The target is a type II toxin-antitoxin system RelE/ParE family toxin from Bacteroidota.

Target sequence: MEKISIYYKSEVSDYINDLIYAVYKEKYFSYLENAIDYKDKIIDFIENNIAQFPYKNTPLELNHLGSKYLFYKSNNRTTWFVFFENHNNDYLVTYITNNHSPTAGKL

Starting minibinder: EEYYPYTKEDRRKFRRLFVAALRKVAKEYVREGLSAEEFVKAAKEEVDEVAKGESPNMAHQLKSFGKSFLRGFNEKNVRKVVREVLESQ

Structure prediction before any mutation:
């Protein structure tokens, strides 16, 4: 199997952290560890699936976010949309959002 | 314009550094009777200080997560995190 390389724009961390805050602002006994674990699960999904799943072409009006996207249903209320560019075996994650944002309504 | 991988080693280091920063401030919170607002301010400052000694990717991750995680913390949130980080040793 060919080796792939996956990179993330630095601002993608900002988007993930903001979206995780919205999901995990509820009070849990191990609040910090759960927030970190959820972030790690999103990254694991991307790392395991970006080269294998059939991607979707991003609608033209959203194409500035990335030309391709995948989705990940993390629970029965939340679906993550991961935008990326791909050239050969290199993948660049350019944006992420979830179904609670206005951007997701256009998908 | 900067692009970074998220290695498992980097993710483990992030957890260690962030928890240690909050633990340091949690000890001050208990010892000196800080308010929740004082805790949040001190925690952001400590995270920023830790970030200065790290690579650009690690510094960005620490600052960004700290800003979002601590946003809007009330007294209940602070007490839960303080208990969590002091008990996790």
């Amino acid at each position: 199997m060919e080796k792939i390389s996956i990179y993330y724009k630095s601002e993608v961390s900002d988007y993930i952290n903001d979206l995780i805050y919205a999901v995990y602002k509820e009070k849990y006994f191990s609040y910090l560890e759960n927030a970190i674990d959820y972030k790690d699960k999103i990254i694991d999904f991307i790392e395991n699936n970006i080269a294998q799943f059939p991607y979707k072409n991003t609608p033209l009006e959203l194409n500035h976010l990335g030309s391709k996207y995948l989705f990940y249903k993390s629970n029965n209320r939340t679906t993550w949309f991961v935008f990326f560019e791909n050239h050969n075996n290199d993948y660049l994650v350019t944006y992420i959002t979830n179904n609670h944002s206005p951007t997701a309504g256009k998908l | 314009e900067e692009y970074y991988p998220y290695t498992k080693e980097d993710r483990r280091k992030f957890r260690r550094l962030f928890v240690a920063a909050l633990r340091k401030v949690a000890k001050e919170y208990v010892r000196e009777g800080l308010s929740a607002e004082e805790f949040v301010k001190a925690a952001k400052e400590e995270v920023d200080e830790v970030a200065k000694g790290e690579s650009p990717n690690m510094a960005h991750q620490l600052k960004s997560f700290g800003k979002s995680f601590l946003r809007g913390f009330n007294e209940k949130n602070v007490r839960k995190v303080v208990r969590e980080v002091l008990e996790s040793q």

All structures and binding outcomes here are computed predictions; none has been measured.

## Candidate 1

The binder receives Tyr3→Asp/Gln61→Phe/Gly72→Val. Tyr3, in its N-terminal loop, rests on target Lys9 and Leu92. Gln61, in helix 3, grazes target Ser13 and Lys39, while loop residue Gly72 has no steady partner.

The combination is predicted to be severely damaging, and the start remains the working design. No reliable complex emerges, so contacts cannot identify the cause.

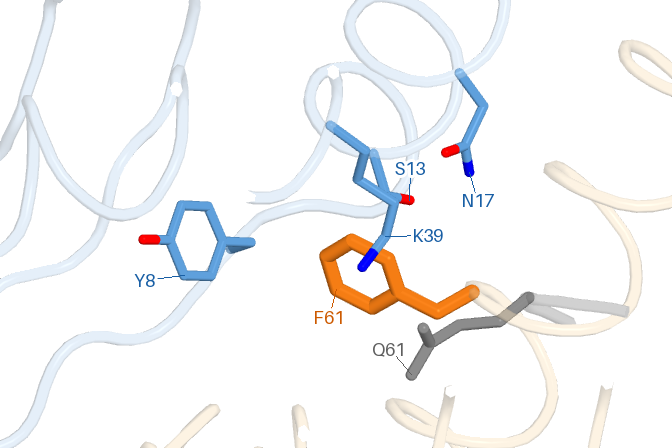
Binder Gln61→Phe near target Ser13, Asn17 and Lys39, with the old side chain gray, the new one orange and target residues blue. Each close-up shows one of several predicted models, with close polar atoms joined by dashes; the description keeps to bonds found in a majority of the models.

## Candidate 2

In Tyr3→Trp/His60→Ser/Phe69→Met, the ring on target Lys9 and Leu92 grows, and two helix 3 residues change. His60 touches target Ser10 and hydrogen-bonds to Asp14; Phe69 covers target Tyr31, Leu32 and Ala35.

This candidate is predicted to be damaging and is dropped. Trp3 additionally reaches target Tyr7, Tyr8 and Thr94, and Met69 trades target Ala35 for Tyr21. Ser60 loses contact, which may outweigh the broader packing of Trp3.

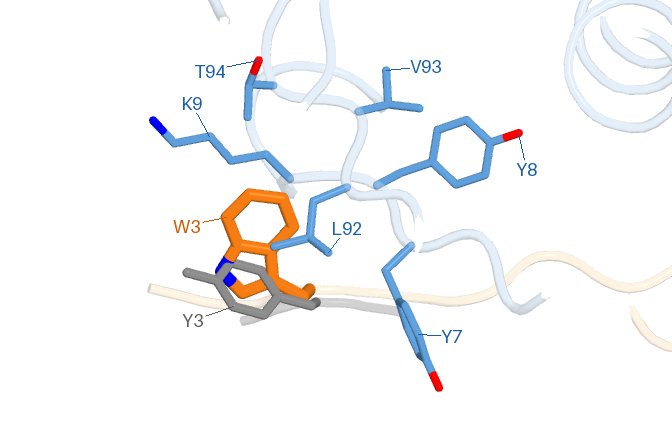
Binder Tyr3→Trp beside target Tyr7, Lys9, Leu92 and Thr94.

## Candidate 3

Next comes Tyr6→Leu/His60→Ser/Arg71→Met. Loop residue Tyr6 lies against target Tyr8 and Ile43, and His60 against target Ser10 and Asp14. Arg71, just beyond helix 3, forms a salt bridge with target Asp18 and leans on Tyr21.

Predicted to be severely damaging, the set is discarded. The binder cannot be placed confidently, although losing the charge that paired with target Asp18 plausibly contributes.

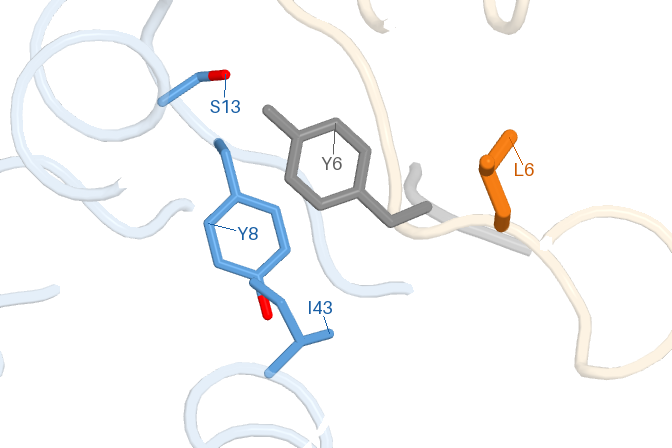
Binder Tyr6→Leu with target Tyr8, Ser13 and Ile43.

## Candidate 4

Glu2→Lys/Pro5→Arg alters the N-terminal loop, where Glu2 makes a backbone hydrogen bond with target Ser10 and Pro5 sits on target Tyr7.

The pair is predicted to be advantageous and enters the working design. Arg5 stays on target Tyr7, and Lys2 only brushes target residues 8 to 10. Binder Lys80 now meets target Ser30, while His60 exchanges its bond to target Asp14 for packing on Ser13. These contacts offer no clear explanation, but added positive charge may suit this acidic target face.

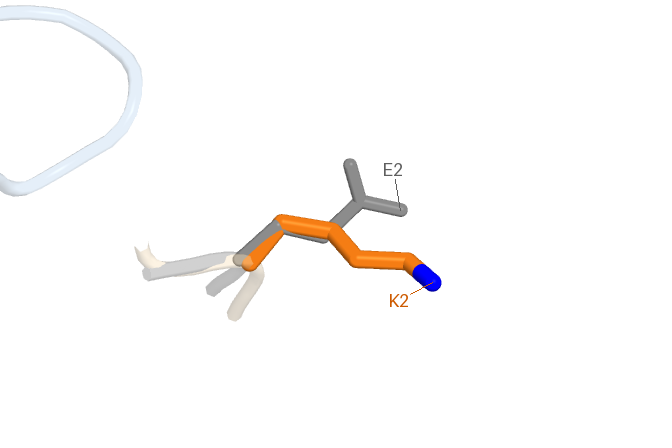
Binder Glu2→Lys, with no target residue near enough to draw.

## Candidate 5

The changes are Tyr6→Ile/Val81→Gln/Glu84→Asp. Tyr6 contacts target Tyr8, Ser13 and Ile43. In helix 4, Val81 skims target Leu32, while Glu84 lies on target Tyr31 and Leu32 and hydrogen-bonds to the backbone of Leu32 and Glu33.

Together they are predicted to be damaging, and none is kept. Gln81 reaches target Tyr28 and Tyr31, and Asp84 still finds the target backbone. Ile6 retains only target Tyr8, suggesting that a short, branched side chain spans this site poorly.

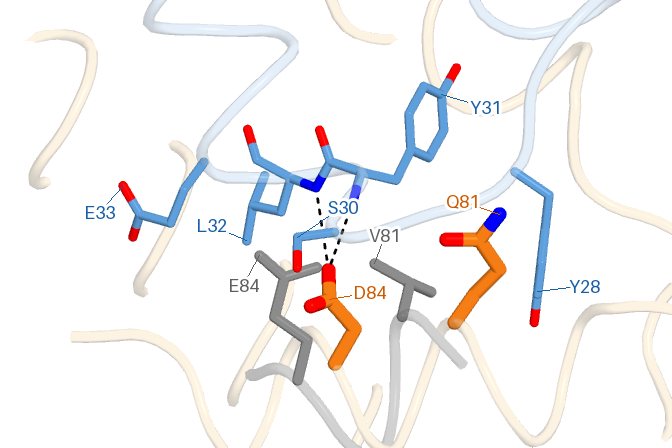
Binder Val81→Gln/Glu84→Asp near target Tyr28, Tyr31 and Leu32.

## Candidate 6

Glu1→Asp/Phe18→Ile/Gly72→Asn replaces an acid near target Glu11, a helix 1 ring on target Leu32 and a glycine grazing target Tyr21.

The set is predicted to be tolerated, with no net gain, so the working design stands. Asp1 and Ile18 lack steady partners, and Asn72 adds a backbone hydrogen bond to target Lys25. Gains and losses may cancel.

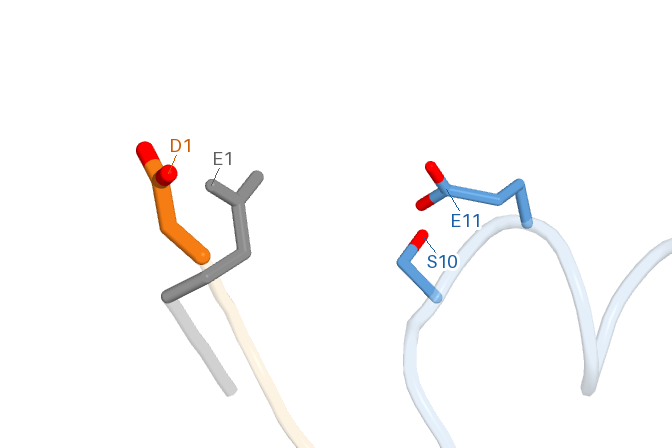
Binder Glu1→Asp beside target Ser10 and Glu11.

## Candidate 7

Asn77→Phe/Val81→Trp puts aromatic rings on helix 4. Asn77 has no lasting target contact, and Val81 scarcely reaches target Leu32.

This pair is predicted to be damaging and is set aside. Phe77 meets target Tyr28 and Trp81 meets target Leu32, but binder Lys80 and Glu84 lose contacts. The rings may displace existing packing instead of adding to it.

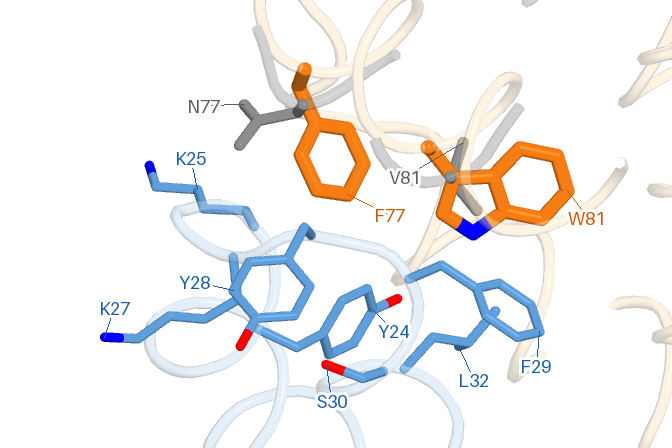
Binder Asn77→Phe/Val81→Trp near target Tyr28, Ser30 and Leu32.

## Candidate 8

Consider Tyr6→Met/Val19→Lys/Phe69→Tyr. Tyr6 spans target Tyr8, Ser13 and Ile43, hydrogen-bonding to the serine. Val19, in helix 1, brushes target Leu32, and Phe69 covers target Leu32 and Ala35.

The trio is predicted to be advantageous, giving a new working design. Met6 and Tyr69 preserve the packing, Lys19 forms a salt bridge with target Glu33, and binder Gln61 gains hydrogen bonds to target Ser13 and Lys39. Flexible methionine may leave that serine free for Gln61, though no single change can be credited.

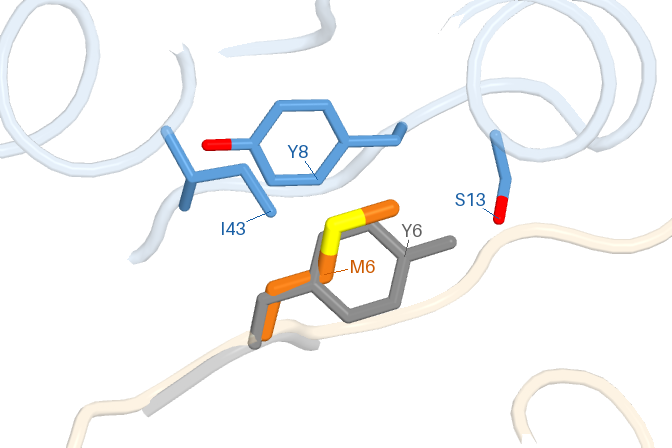
Binder Tyr6→Met among target Tyr8, Ser13 and Ile43.

## Candidate 9

Arg11→Tyr/His60→Thr/Glu84→Tyr involves three helices. Arg11, in helix 1, pairs with target Asp40 and Asp44 and rests on Ile43. His60 hydrogen-bonds to target Ser13, and Glu84 to the target backbone at Leu32 and Glu33.

The candidate is predicted to be highly damaging and goes no further. No dependable complex is available to inspect, but removing a positive charge from between two acids is a plausible cost.

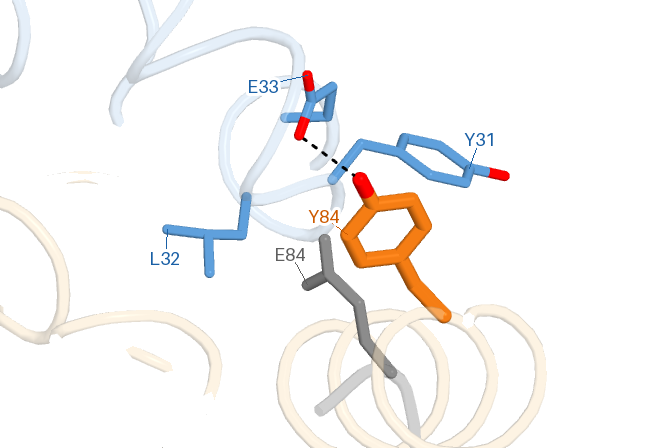
Binder Glu84→Tyr with target Tyr31, Leu32 and Glu33.

## Candidate 10

Arg11→Lys/Gln61→Tyr exchanges the arginine bridging target Asp40 and Asp44, and the glutamine bonded to target Ser13, Asn17 and Lys39.

These changes are predicted to be severely damaging and are rejected. The binder docks differently, with Lys11 pairing with target Asp37 and Asp40 and Tyr61 disengaged. Lysine lacks arginine's broad hydrogen-bonding head, and tyrosine cannot mimic a compact amide; either could matter.

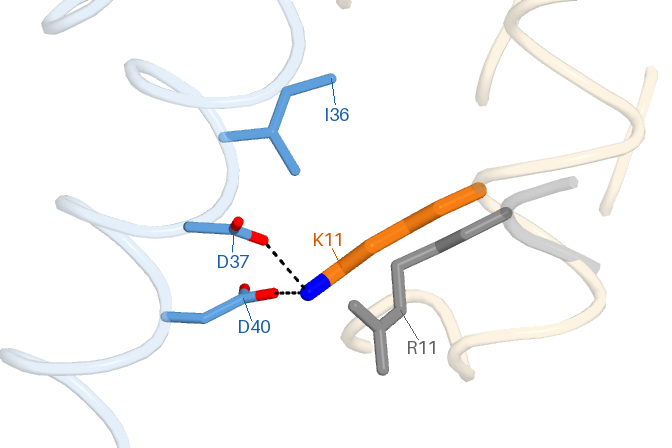
Binder Arg11→Lys near target Ile36, Asp37 and Asp40, with the old binder overlaid on the new pose.

## Candidate 11

His60→Glu/Glu84→Ser replaces the partners of target Ser13 and of the target backbone at Leu32 and Glu33.

The result is predicted to be damaging, leaving the working design unchanged. Ser84 hardly reaches the target, Glu60 sits near target Asp14, and binder Gln61 loses its bonds to target Ser13 and Lys39. Repulsion between the neighbouring acids probably contributes.

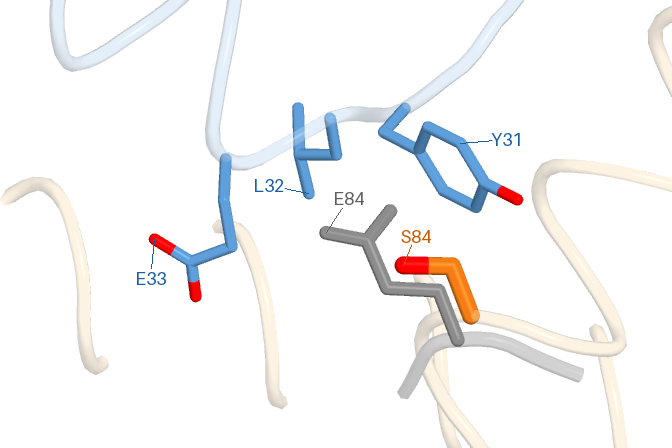
Binder Glu84→Ser beside target Tyr31, Leu32 and Glu33.

## Candidate 12

Here the changes are Glu1→Gln/Arg5→Ile/Arg71→Leu. Glu1 has no steady partner, Arg5 lies on target Tyr7, and Arg71 engages target Asp18 and Tyr21.

They are predicted to be strongly damaging and are not retained. Gln1 merely skims the target. Ile5 and Leu71 keep their tyrosine contacts, but the salt bridge to target Asp18 disappears and binder His60 leaves target Ser13. Nonpolar packing apparently cannot replace the lost charge.

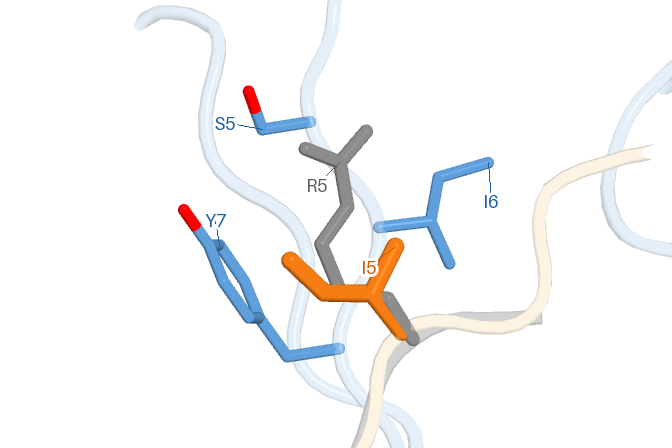
Binder Arg5→Ile alongside target Ser5, Ile6 and Tyr7.

## Candidate 13

Arg5→Leu/Arg71→Phe changes only the arginines, one on target Tyr7 and the other on target Asp18 and Tyr21.

This pair is also predicted to be strongly damaging and is dropped. Again the tyrosine contacts survive, while the salt bridge and the hold of binder His60 on target Ser13 are lost. At least one arginine seems important, but their effects are not separated.

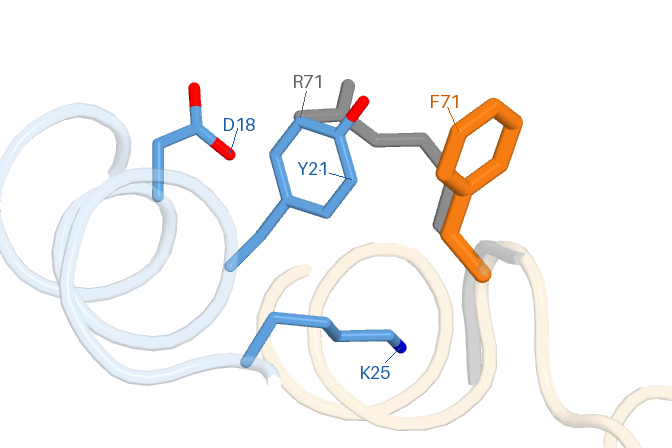
Binder Arg71→Phe near target Asp18, Tyr21 and Lys25.

## Candidate 14

Arg11→Asn/His60→Ser shortens the side chain on target Asp40, Ile43 and Asp44, and the one on target Ser13.

The shortening is predicted to be severely damaging and is not adopted. Asn11 manages only a hydrogen bond to target Asp40, and Ser60 has no stable contact. Both reach and charge are likely to count here.

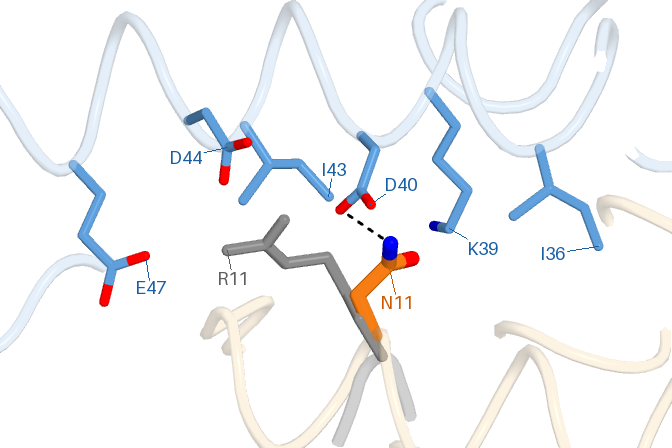
Binder Arg11→Asn with target Asp40, Ile43 and Asp44.

## Candidate 15

Glu1→Arg/Tyr3→Phe reverses the charge of an unpartnered side chain and removes the hydroxyl from the ring on target Lys9 and Leu92.

The candidate is predicted to be damaging, so the working design stays. Arg1 remains free and Phe3 keeps the same partners. Binder His60 loses target Ser13, but the local contacts do not explain the outcome.

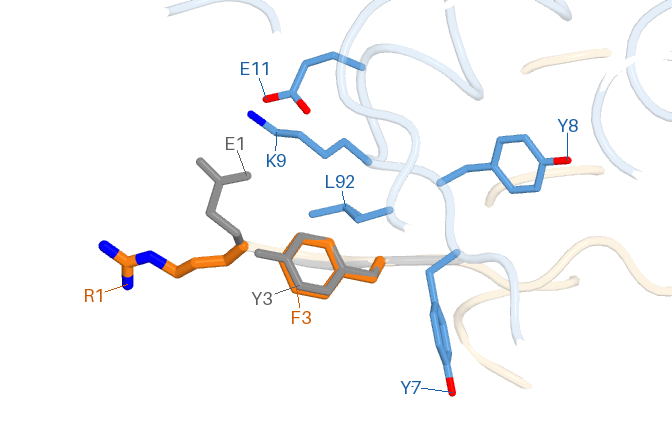
Binder Glu1→Arg/Tyr3→Phe near target Lys9, Glu11 and Leu92.

## Candidate 16

Glu84→Ala/Val85→Glu moves an acid along helix 4. Glu84 bonds to the target backbone but lies near negatively charged target Glu33; Val85 grazes target Leu32.

The move is predicted to be tolerated, about level with the working design, and is not carried forward. Ala84 touches target Tyr31, and Glu85 only brushes target Leu32. Relief of repulsion may offset the lost hydrogen bonds.

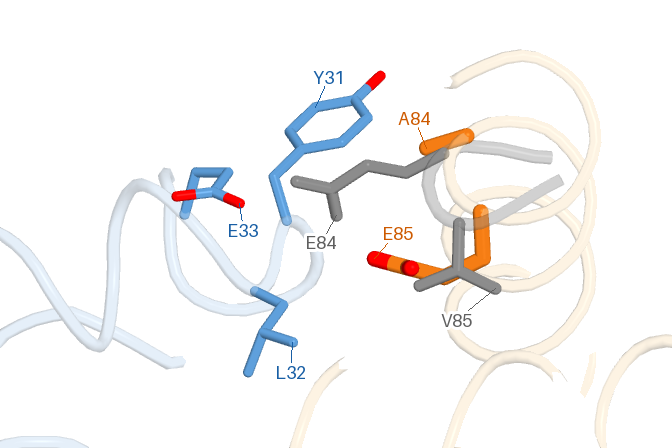
Binder Glu84→Ala/Val85→Glu beside target Tyr31, Leu32 and Glu33.

## Candidate 17

Phe18→Asp/Lys19→Ser/Gln61→His replaces the ring on target Leu32, the lysine paired with target Glu33, and the amide linking target Ser13, Asn17 and Lys39.

This set is predicted to be damaging and is discarded. Asp18 and Ser19 disengage, and His61 bonds to target Ser13 and Asn17 but not Lys39. Binder Phe14 and Phe65 also lose packing, so the cost may be both polar and hydrophobic.

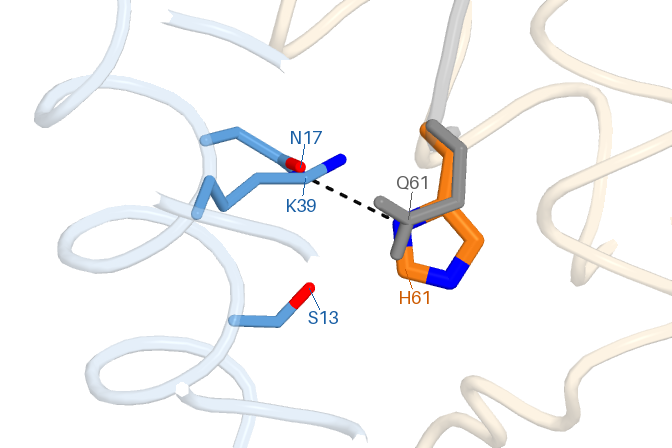
Binder Gln61→His among target Ser13, Asn17 and Lys39.

## The resulting design

The best design is candidate 8, carrying Glu2→Lys/Pro5→Arg/Tyr6→Met/Val19→Lys/Phe69→Tyr. Relative to the start, these changes together are predicted to be strongly advantageous.

Final sequence: EKYYRMTKEDRRKFRRLFKAALRKVAKEYVREGLSAEEFVKAAKEEVDEVAKGESPNMAHQLKSFGKSYLRGFNEKNVRKVVREVLESQ

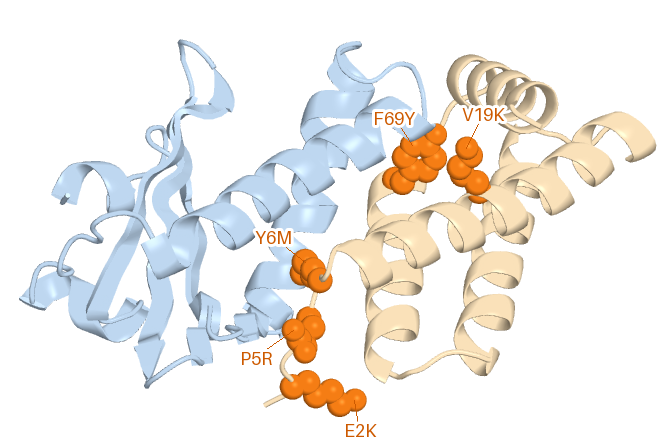
The whole final complex, with the target pale blue, the binder pale orange and side chains that differ from the start as orange spheres.

## What this target wants

The predictions favor long, positive side chains facing the target's acidic helices. Binder Arg11 meets target Asp40 and Asp44, Arg15 meets target Glu33, Asp37 and Asp40, Lys19 meets target Glu33, and Arg71 meets target Asp18.

They also favor aromatic residues at binder positions 14, 65 and 69 over target Leu32, Ala35 and Ile36. Alongside these, the polar His60, Gln61, Ser64 and Ser68 hydrogen-bond to target Ser13, Asp14, Asn17 and Asp18. The binder's N-terminal loop pairs its backbone with target Tyr8 and Ser10, and packs through Tyr3, Arg5 and an unbranched Met6. Binder Phe18 and Glu84 appear more negotiable, since each is replaced in a tolerated candidate.

The predictions most strongly disfavor candidates that replace binder Arg11 or Arg71, or put phenylalanine or tyrosine at 61. They also disfavor replacing Tyr3 or His60, branching at 6, and bulky rings at 77 and 81. Because every candidate combines changes, these preferences for single positions remain inferences.